# A minibinder against a Flavobacteriales antibiotic biosynthesis monooxygenase

Target, the monooxygenase or one domain of it: MHGPMQRSWCKDGVCDLRPMGVIEDRVQLEPGHYVSIFISERSLDPPGYSEVMERMMEEAQKMEGYLGFESLRDGRDGVFMSYWQDLACVNAWAAHVGHRQAKERGVNEWYDAYRMVLCKVERTRWFRRAVSPRSA

Starting binder: MKELTEEEKEEIKRDAENYRISLKEIIKVAKEEGKSKEQIAKLLGQAEGNVKFMAGAGRSEAFKEELKKELTKVFEEEVKKLLAE

Modelled complex:
């Protein structure tokens, strides 16, 4: 799933109608977790890209040690970050022939450029402003 | 049934050997992290499902079928080695 994250909601008379942002509240990172970062400049009209990427994300969500993802795409520029419990888990995700096939196809068809980075989390902090109740 | 070109056959062989290298690295790192053989086998099985689904994306059905066959062979060989340790 590479579309924008959907966050707008209404519950019990309280609504969060702020524009959808990149932060996924369910992501709970801790020192020692891993981040796989994929930065890309996508070609115009890449054949089959969305279907393959959607399926890859569906499979990633099923893997043990998957902790979530956050992504941002602005036109052809994209940043995708997936979060993993430990190195073996992220290696199982990142070092697949499927990623090599997508990489080879990306060089030929999908991307004009990309960078992959693997990071270990040293520190983390997050914040989201609470939604104020509407007057009843 | 479509015939695979010699270039496609070589590509599949190369991809299968690259997969073997990846599996060995996963196993090595998992052992360093203290995972048991059973934990590693489970992780590899989850990874195999994803790999087989993605294998040969955008390629002909003949290419996908042959690549999946070779990847499965590599997977089974490396898991057998792991469990025999």
């Amino acid at each position: 799933m590479h579309g924008p994250m959907q966050r707008s909601w209404c519950k019990d008379g309280v609504c969060d109608l702020r524009p959808m942002g990149v932060i996924e509240d369910r992501v709970q990172l801790e020192p020692g977790h891993y981040v796989s970062i994929f930065i890309s400049e996508r070609s115009l009209d890449p054949p089959g890209y969305s279907e393959v990427m959607e399926r890859m994300m569906e499979e990633a969500q099923k893997m043990e040690g998957y902790l979530g993802f956050e992504s941002l795409r602005d036109g052809r520029d994209g940043v995708f970050m997936s979060y993993w419990q430990d190195l073996a888990c992220v290696n199982a995700w990142a070092a697949h022939v499927g990623h090599r096939q997508a990489k080879e196809r990306g060089v030929n068809e999908w991307y004009d450029a990309y960078r992959m980075v693997l990071c270990k989390v040293e520190r983390t902090r997050w914040f989201r402003r609470a939604v104020s109740p509407r007057s009843a | 049934m479509k015939e695979l070109t010699e270039e496609e056959k070589e590509e599949i062989k190369r991809d299968a050997e690259n997969y073997r290298i990846s599996l060995k690295e996963i196993i090595k790192v998992a052992k360093e992290e203290g995972k048991s053989k059973e934990q590693i086998a489970k992780l590899l099985g989850q990874a195999e499902g994803n790999v087989k689904f993605m294998a040969g994306a955008g390629r002909s059905e003949a290419f996908k079928e042959e690549l999946k066959k070779e990847l499965t062979k590599v997977f089974e060989e490396e898991v057998k080695k792991l469990l025999a340790e």

All structures and binding outcomes here are computed predictions, with no experimental measurements behind them.

## The binder's first and second helices

The first variant carries p.Glu33Asn, p.Leu43Tyr and p.Gly58Gln, and is a poorer predicted binder than the starting design. Binder Glu33 originally hydrogen-bonds to the backbone of target Leu87 and Ala88, Leu43 rests against target Ala88, Cys89 and Ala92, and Gly58 has no stable partner. The variant cannot be placed reliably; lost hydrogen bonds or crowding by tyrosine are possible causes. The starting design remains the best design so far.

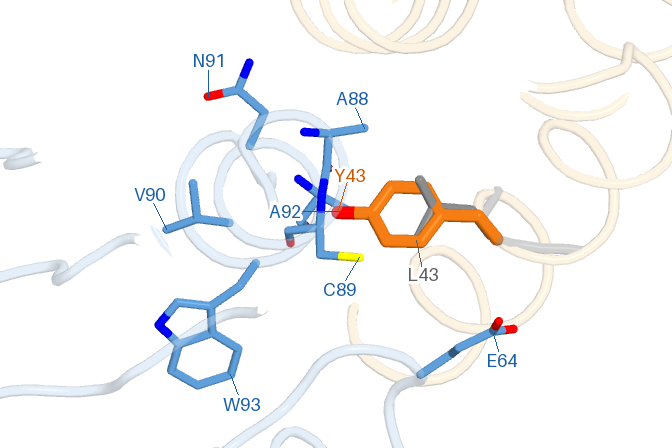
The p.Leu43Tyr site near target Ala88, Cys89 and Ala92, overlaid on the earlier pose, with the old side chain gray, the new one orange and target residues blue. Each close-up shows one of several predicted models, with close polar atoms joined by dashes; only those that persist from model to model count as bonds in the text.

Together, p.Glu11Ile, p.Tyr19Phe and p.Phe53Met are predicted to strengthen binding. Isoleucine removes a negative charge near target Glu104, and flexible Met53 adds target Met56 to the existing contacts with Arg55 and Glu59. Binder position 19 loses touch with target Val97. Charge relief or better packing could explain the gain, and all three substitutions carry forward.

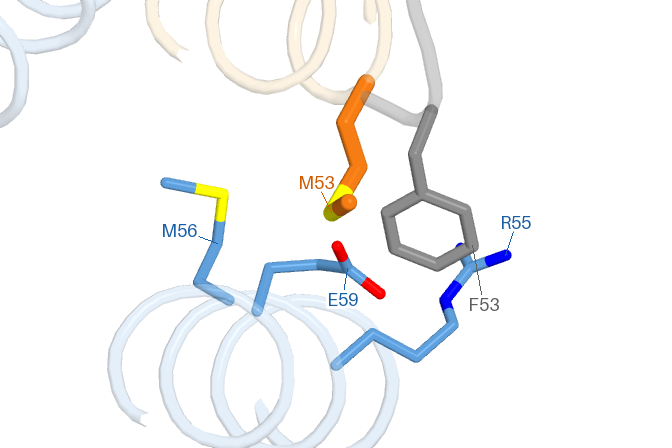
The p.Phe53Met substitution beside target Arg55, Met56 and Glu59.

With p.Val29Trp, p.Gln46Lys and p.Met53Trp, the binder is far less likely to bind, by the model, than the best design so far. No dependable pose emerges. The tryptophans may crowd the site, including where binder Val29 meets target Leu87 and Ala88. Lysine also removes the Gln46 amide that hydrogen-bonds to the backbone of target Lys62 and Glu64.

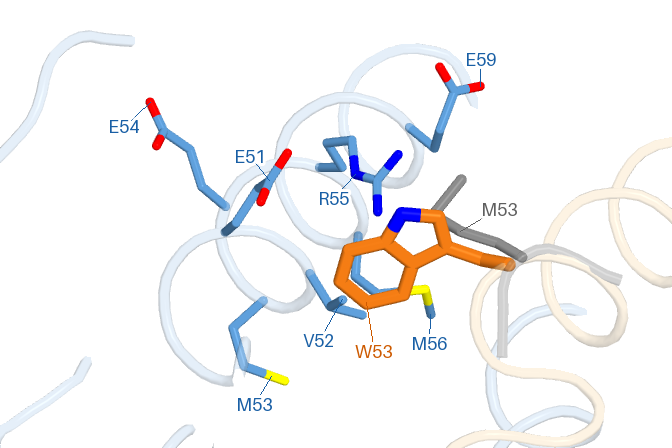
An overlay of p.Met53Trp on the earlier pose, near target Arg55, Met56 and Glu59.

The pair p.Asp15Asn and p.Val29Lys is predicted to weaken binding greatly, leaving the pose uncertain. Binder Asp15 had lain against target His99. Lysine at position 29 brings charge to the nonpolar patch of target Leu87 and Ala88, a plausible cost, though neither substitution is tested alone.

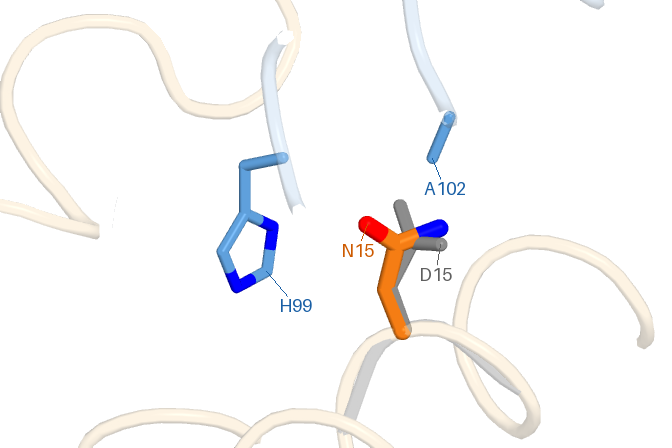
The p.Asp15Asn substitution, superimposed on the earlier pose beside target His99 and Ala102.

## Around target Ala92, Ala95 and Val97

Combining p.Glu48Arg with p.Phe75Leu gives a better predicted binder. Neither old side chain holds a steady target contact; Arg48 now just grazes target Val97, and Leu75 stays out of contact. The pose shifts, however: binder Phe19 meets target Val97, while binder Ala47 touches target Ala95 and forms a backbone-to-backbone hydrogen bond with Val97. The benefit may therefore be indirect. This becomes the best design so far.

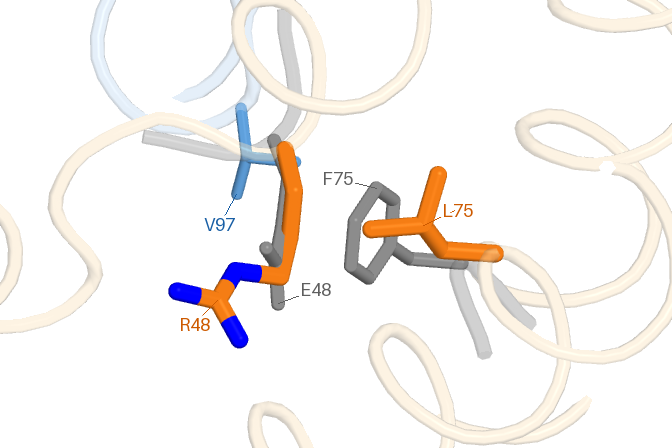
The p.Glu48Arg and p.Phe75Leu substitutions, with target Val97.

Alone, p.Ala47Gly makes a much poorer predicted binder, without a reliable pose. Glycine keeps the backbone atoms that bond to target Val97 but lacks the methyl group that touches target Ala95. Its flexibility may also loosen the second helix.

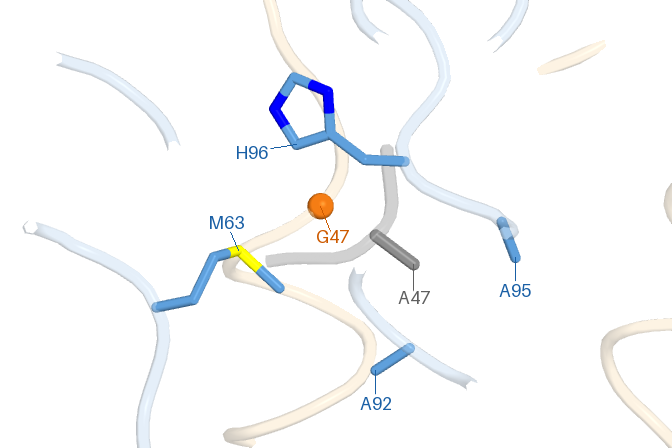
The p.Ala47Gly site among target Met63, Ala92, Ala95 and His96.

The variant with p.Ile26Trp and p.Gly56Gln is predicted to bind far more weakly and has no convincing placement. Binder Ile26 fits against target Asn91 and Ala92, where tryptophan may be too large. Gly56 hydrogen-bonds through its backbone to target Arg105, and glutamine could restrict that loop's shape.

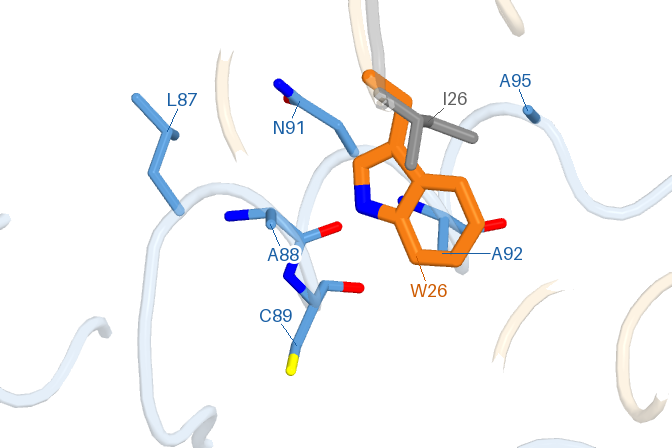
An overlay of p.Ile26Trp on the earlier pose, facing target Asn91, Ala92 and Ala95.

Introducing p.Ala47Ile, p.Arg48Val and p.Asn50Ser is predicted to weaken binding. Ile47 reaches target Ala92 as well as Ala95 but loses the backbone bond to Val97. Val48 no longer brushes target Val97, and Ser50, like the asparagine, scarcely meets target His96. The extra bulk at 47 may hold the two backbones apart.

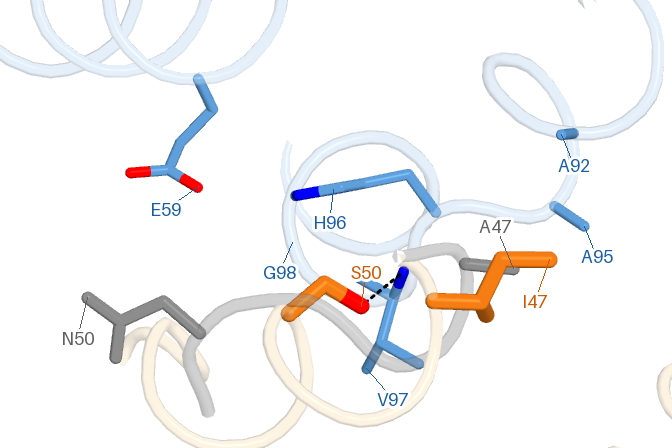
The p.Ala47Ile and p.Asn50Ser substitutions near target Ala92, Ala95, His96 and Val97.

## Polar edges and the middle of the second helix

By the model, p.Glu33Arg makes the design much less likely to bind. Binder Glu33 sits near the like charge of target Asp86, so arginine might seem attractive, yet the variant has no trustworthy pose. Arginine cannot accept hydrogen bonds from the backbone NH groups of target Leu87 and Ala88, and those bonds probably outweigh the repulsion.

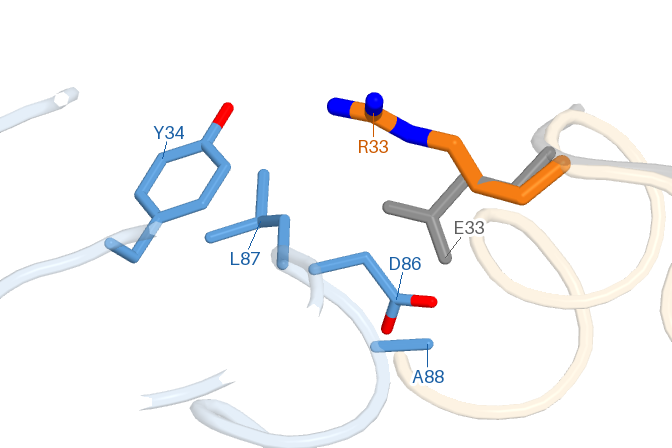
The p.Glu33Arg substitution, laid onto the earlier pose near target Asp86, Leu87 and Ala88.

Restoring phenylalanine with p.Met53Phe leaves predicted binding essentially unchanged. Methionine touches target Arg55 and Glu59, whereas the ring touches only Arg55. The choice between these nonpolar side chains seems to matter little here, and Met53 stays.

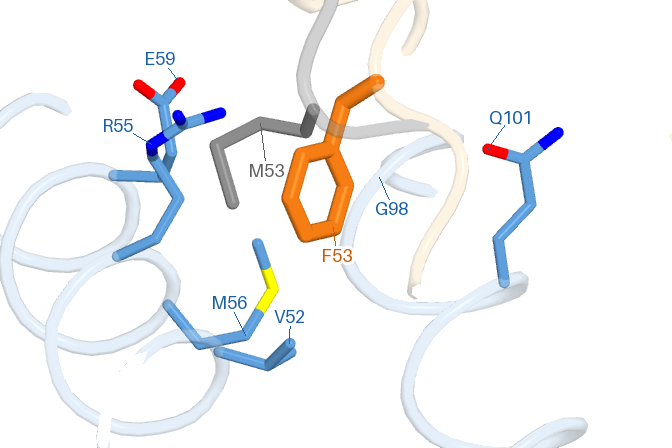
The p.Met53Phe substitution beside target Arg55, Met56 and Glu59.

A poorer predicted binder results from p.Ala47Leu. Leucine keeps the contact with target Ala95 and adds His96, to which binder Asn50 now hydrogen-bonds, but the backbone bond to target Val97 disappears. With glycine and isoleucine, this suggests that position 47 needs a side chain, but a very small one.

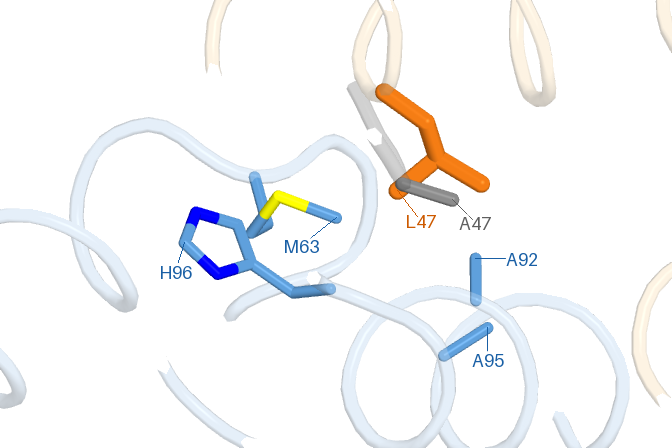
The p.Ala47Leu substitution near target Ala92, Ala95 and His96.

With p.Met53Glu, the binder is predicted to bind more tightly. Nonpolar contact with target Arg55 and Glu59 gives way to a salt bridge with Arg55, while binder Leu43 loses contact with target Cys89. Because this substitution stands alone, the gain belongs to it, most likely through charge pairing. Glu53 joins the best design so far.

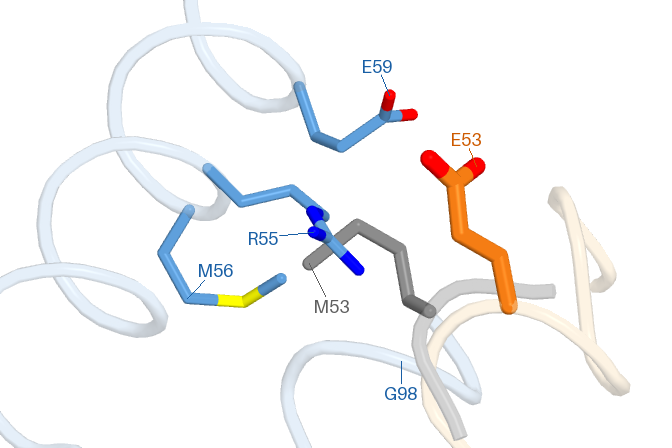
The p.Met53Glu substitution with target Arg55, Met56 and Glu59.

The set p.Arg48Met, p.Glu53Ala and p.Ala55Leu is predicted to weaken binding sharply, and its pose is unresolved. Ala53 cannot form the salt bridge to target Arg55. Leucine may also disturb the loop where the backbone of binder Ala55 bonds to target Gln101, whereas Arg48 had only a marginal contact to lose.

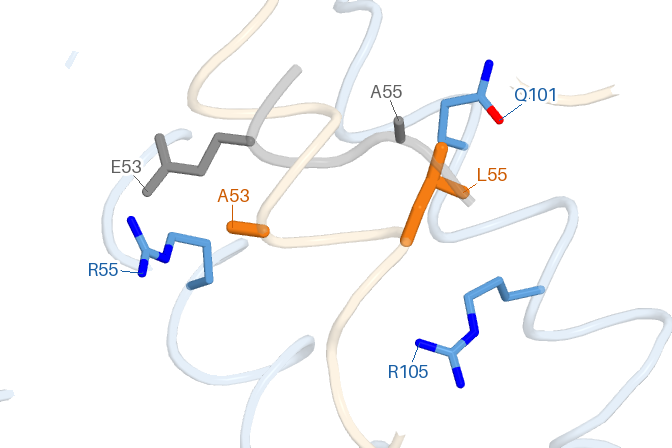
The p.Ala55Leu and p.Glu53Ala substitutions near target Arg55, Gln101 and Arg105.

## The first helix and its neighbors

A variant bearing p.Phe19Tyr, p.Ile26Val and p.Gln46Glu is a far poorer predicted binder, with no settled pose. Binder Phe19 had touched target Val97, and Ile26 target Asn91 and Ala92. Unlike the Gln46 amide, glutamate cannot donate a hydrogen bond to the target backbone around Lys62 and Glu64, and it brings negative charge near Glu64. That is a plausible but unisolated cause.

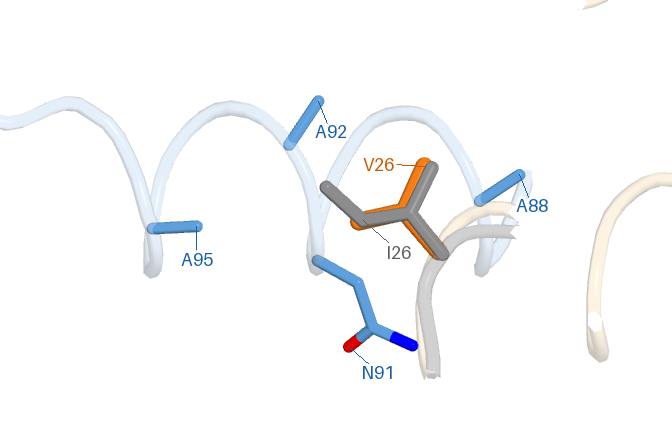
An overlay of p.Ile26Val on the earlier pose, near target Asn91 and Ala92.

After p.Ile26His, p.Glu53Asp and p.Leu71Trp, the design is predicted to bind much more weakly. His26 keeps target Asn91 but loses Ala92, and the shorter Asp53 makes no salt bridge to target Arg55. Trp71 extends its reach from target Val97 to Arg100 and Gln101, but the pose shifts and binder Val29 leaves target Ala88. The added contacts apparently do not compensate.

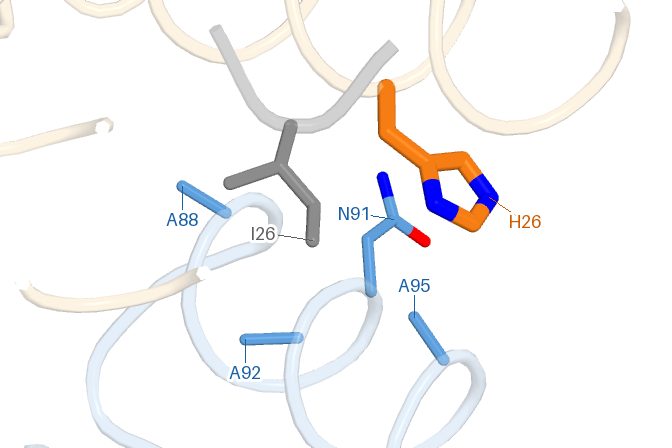
The p.Ile26His substitution facing target Ala88, Asn91, Ala92 and Ala95.

The combination p.Glu25Gln, p.Ile26Val and p.Gly49Ala is more likely to bind, by the model. Local contacts explain little: Gln25 still skims target Asn91, Val26 keeps target Asn91 and Ala92, and Ala49 loses a faint contact with target His96. Elsewhere, binder Asp15 gains a salt bridge and backbone hydrogen bond to target Arg100, and binder Ser22 takes over from Ala47 against target Ala95. Alanine may stiffen the helix and valine may allow a closer fit. All three carry forward, suggesting that valine alone does not explain the earlier loss with Tyr19 and Glu46.

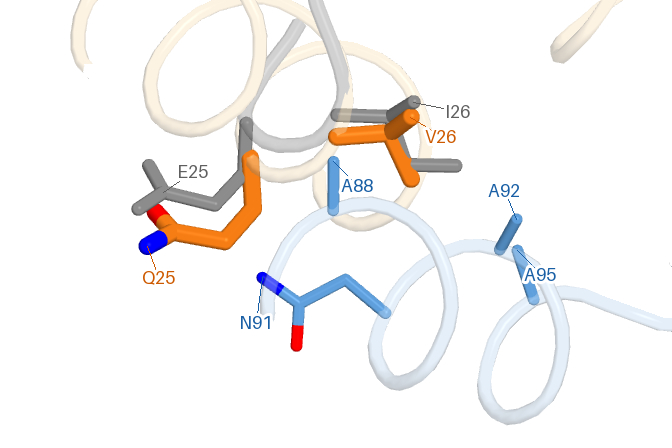
The p.Ile26Val and p.Glu25Gln substitutions beside target Asn91, Ala92 and Ala95.

On its own, p.Asn50His is predicted to weaken binding greatly. In the best design so far, Asn50 lies against target His96 and hydrogen-bonds to the backbone of Val97. Histidine does neither and only grazes target Arg55 and Glu59, so its ring probably cannot fit where the compact amide does.

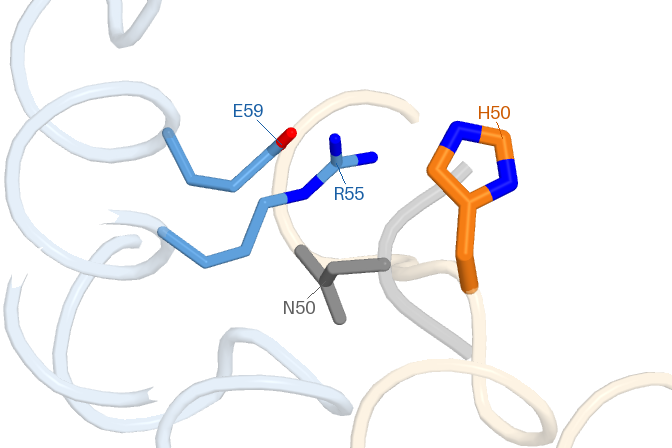
The p.Asn50His site near target Arg55 and Glu59, with the old binder overlaid on the new pose.

Pairing p.Glu33Asp with p.Lys64Gly yields a much poorer predicted binder. Asp33 keeps the unfavorable charge near target Asp86 and the bond to the Ala88 backbone, but loses the bond to Leu87. Binder Asn50 also loses its bond to target Val97. Aspartate seems too short, although glycine at 64, away from the target, could also destabilize the third helix.

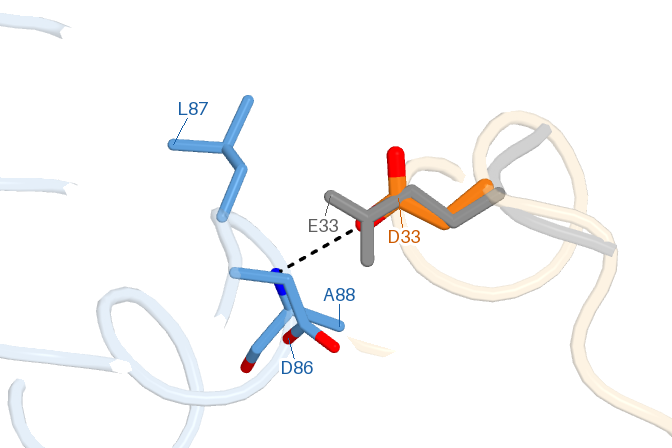
The p.Glu33Asp substitution beside target Asp86, Leu87 and Ala88.

With p.Phe19Gln, p.Glu33Val and p.Leu43Pro, the model finds the design far less likely to bind and cannot place it securely. Glutamine removes the ring that lies on target Arg100, and valine cannot reproduce the hydrogen bonds of binder Glu33. Proline may distort the helix where Leu43 meets target Glu64, Ala88 and Ala92.

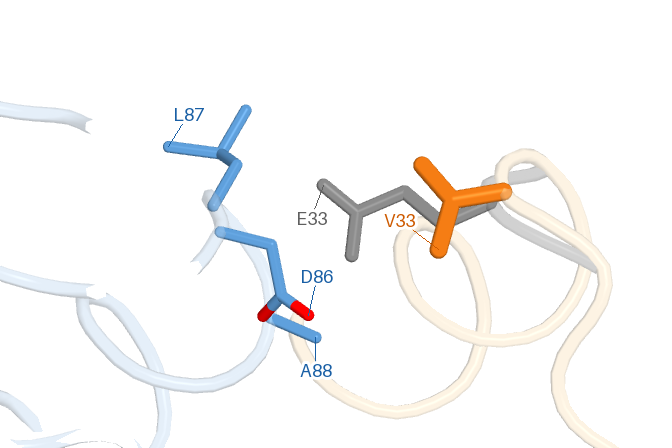
The p.Glu33Val substitution, superimposed on the earlier pose near target Asp86, Leu87 and Ala88.

## The interface as a whole

The best design overall carries p.Glu11Ile, p.Tyr19Phe, p.Glu25Gln, p.Ile26Val, p.Glu48Arg, p.Gly49Ala, p.Phe53Glu and p.Phe75Leu. It is a far better predicted binder than the start, with a confidently modelled interface.

Its sequence: MKELTEEEKEIIKRDAENFRISLKQVIKVAKEEGKSKEQIAKLLGQARANVKEMAGAGRSEAFKEELKKELTKVLEEEVKKLLAE

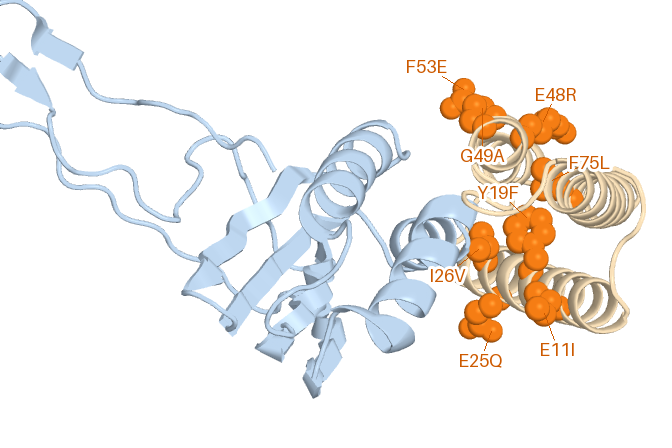
The final complex, with the target pale blue, the binder pale orange and side chains that differ from the start as orange spheres.

The predictions favor modest aliphatic side chains over target Leu87, Ala88 and Ala92, supplied by binder Val26, Val29 and Leu43, with alanine at 47 nearby. Around this patch they favor polar groups that reach the target's backbone: Glu33 to Leu87 and Ala88, Gln46 to Glu64, and Asn50 to Val97. Salt bridges join binder Glu53 to target Arg55, Asp15 to target Arg100, and Lys35 to target Asp86. Binder Met54, never varied, lies across target Arg55, Met56, Glu59 and Gly98.

Single substitutions argue most directly for Glu53, and against arginine at 33, histidine at 50, and glycine or leucine at 47. Combined substitutions suggest, less firmly, avoiding large rings at 26, 29 and 43, charge at 29 or 46, and a shorter acid at 33 or 53.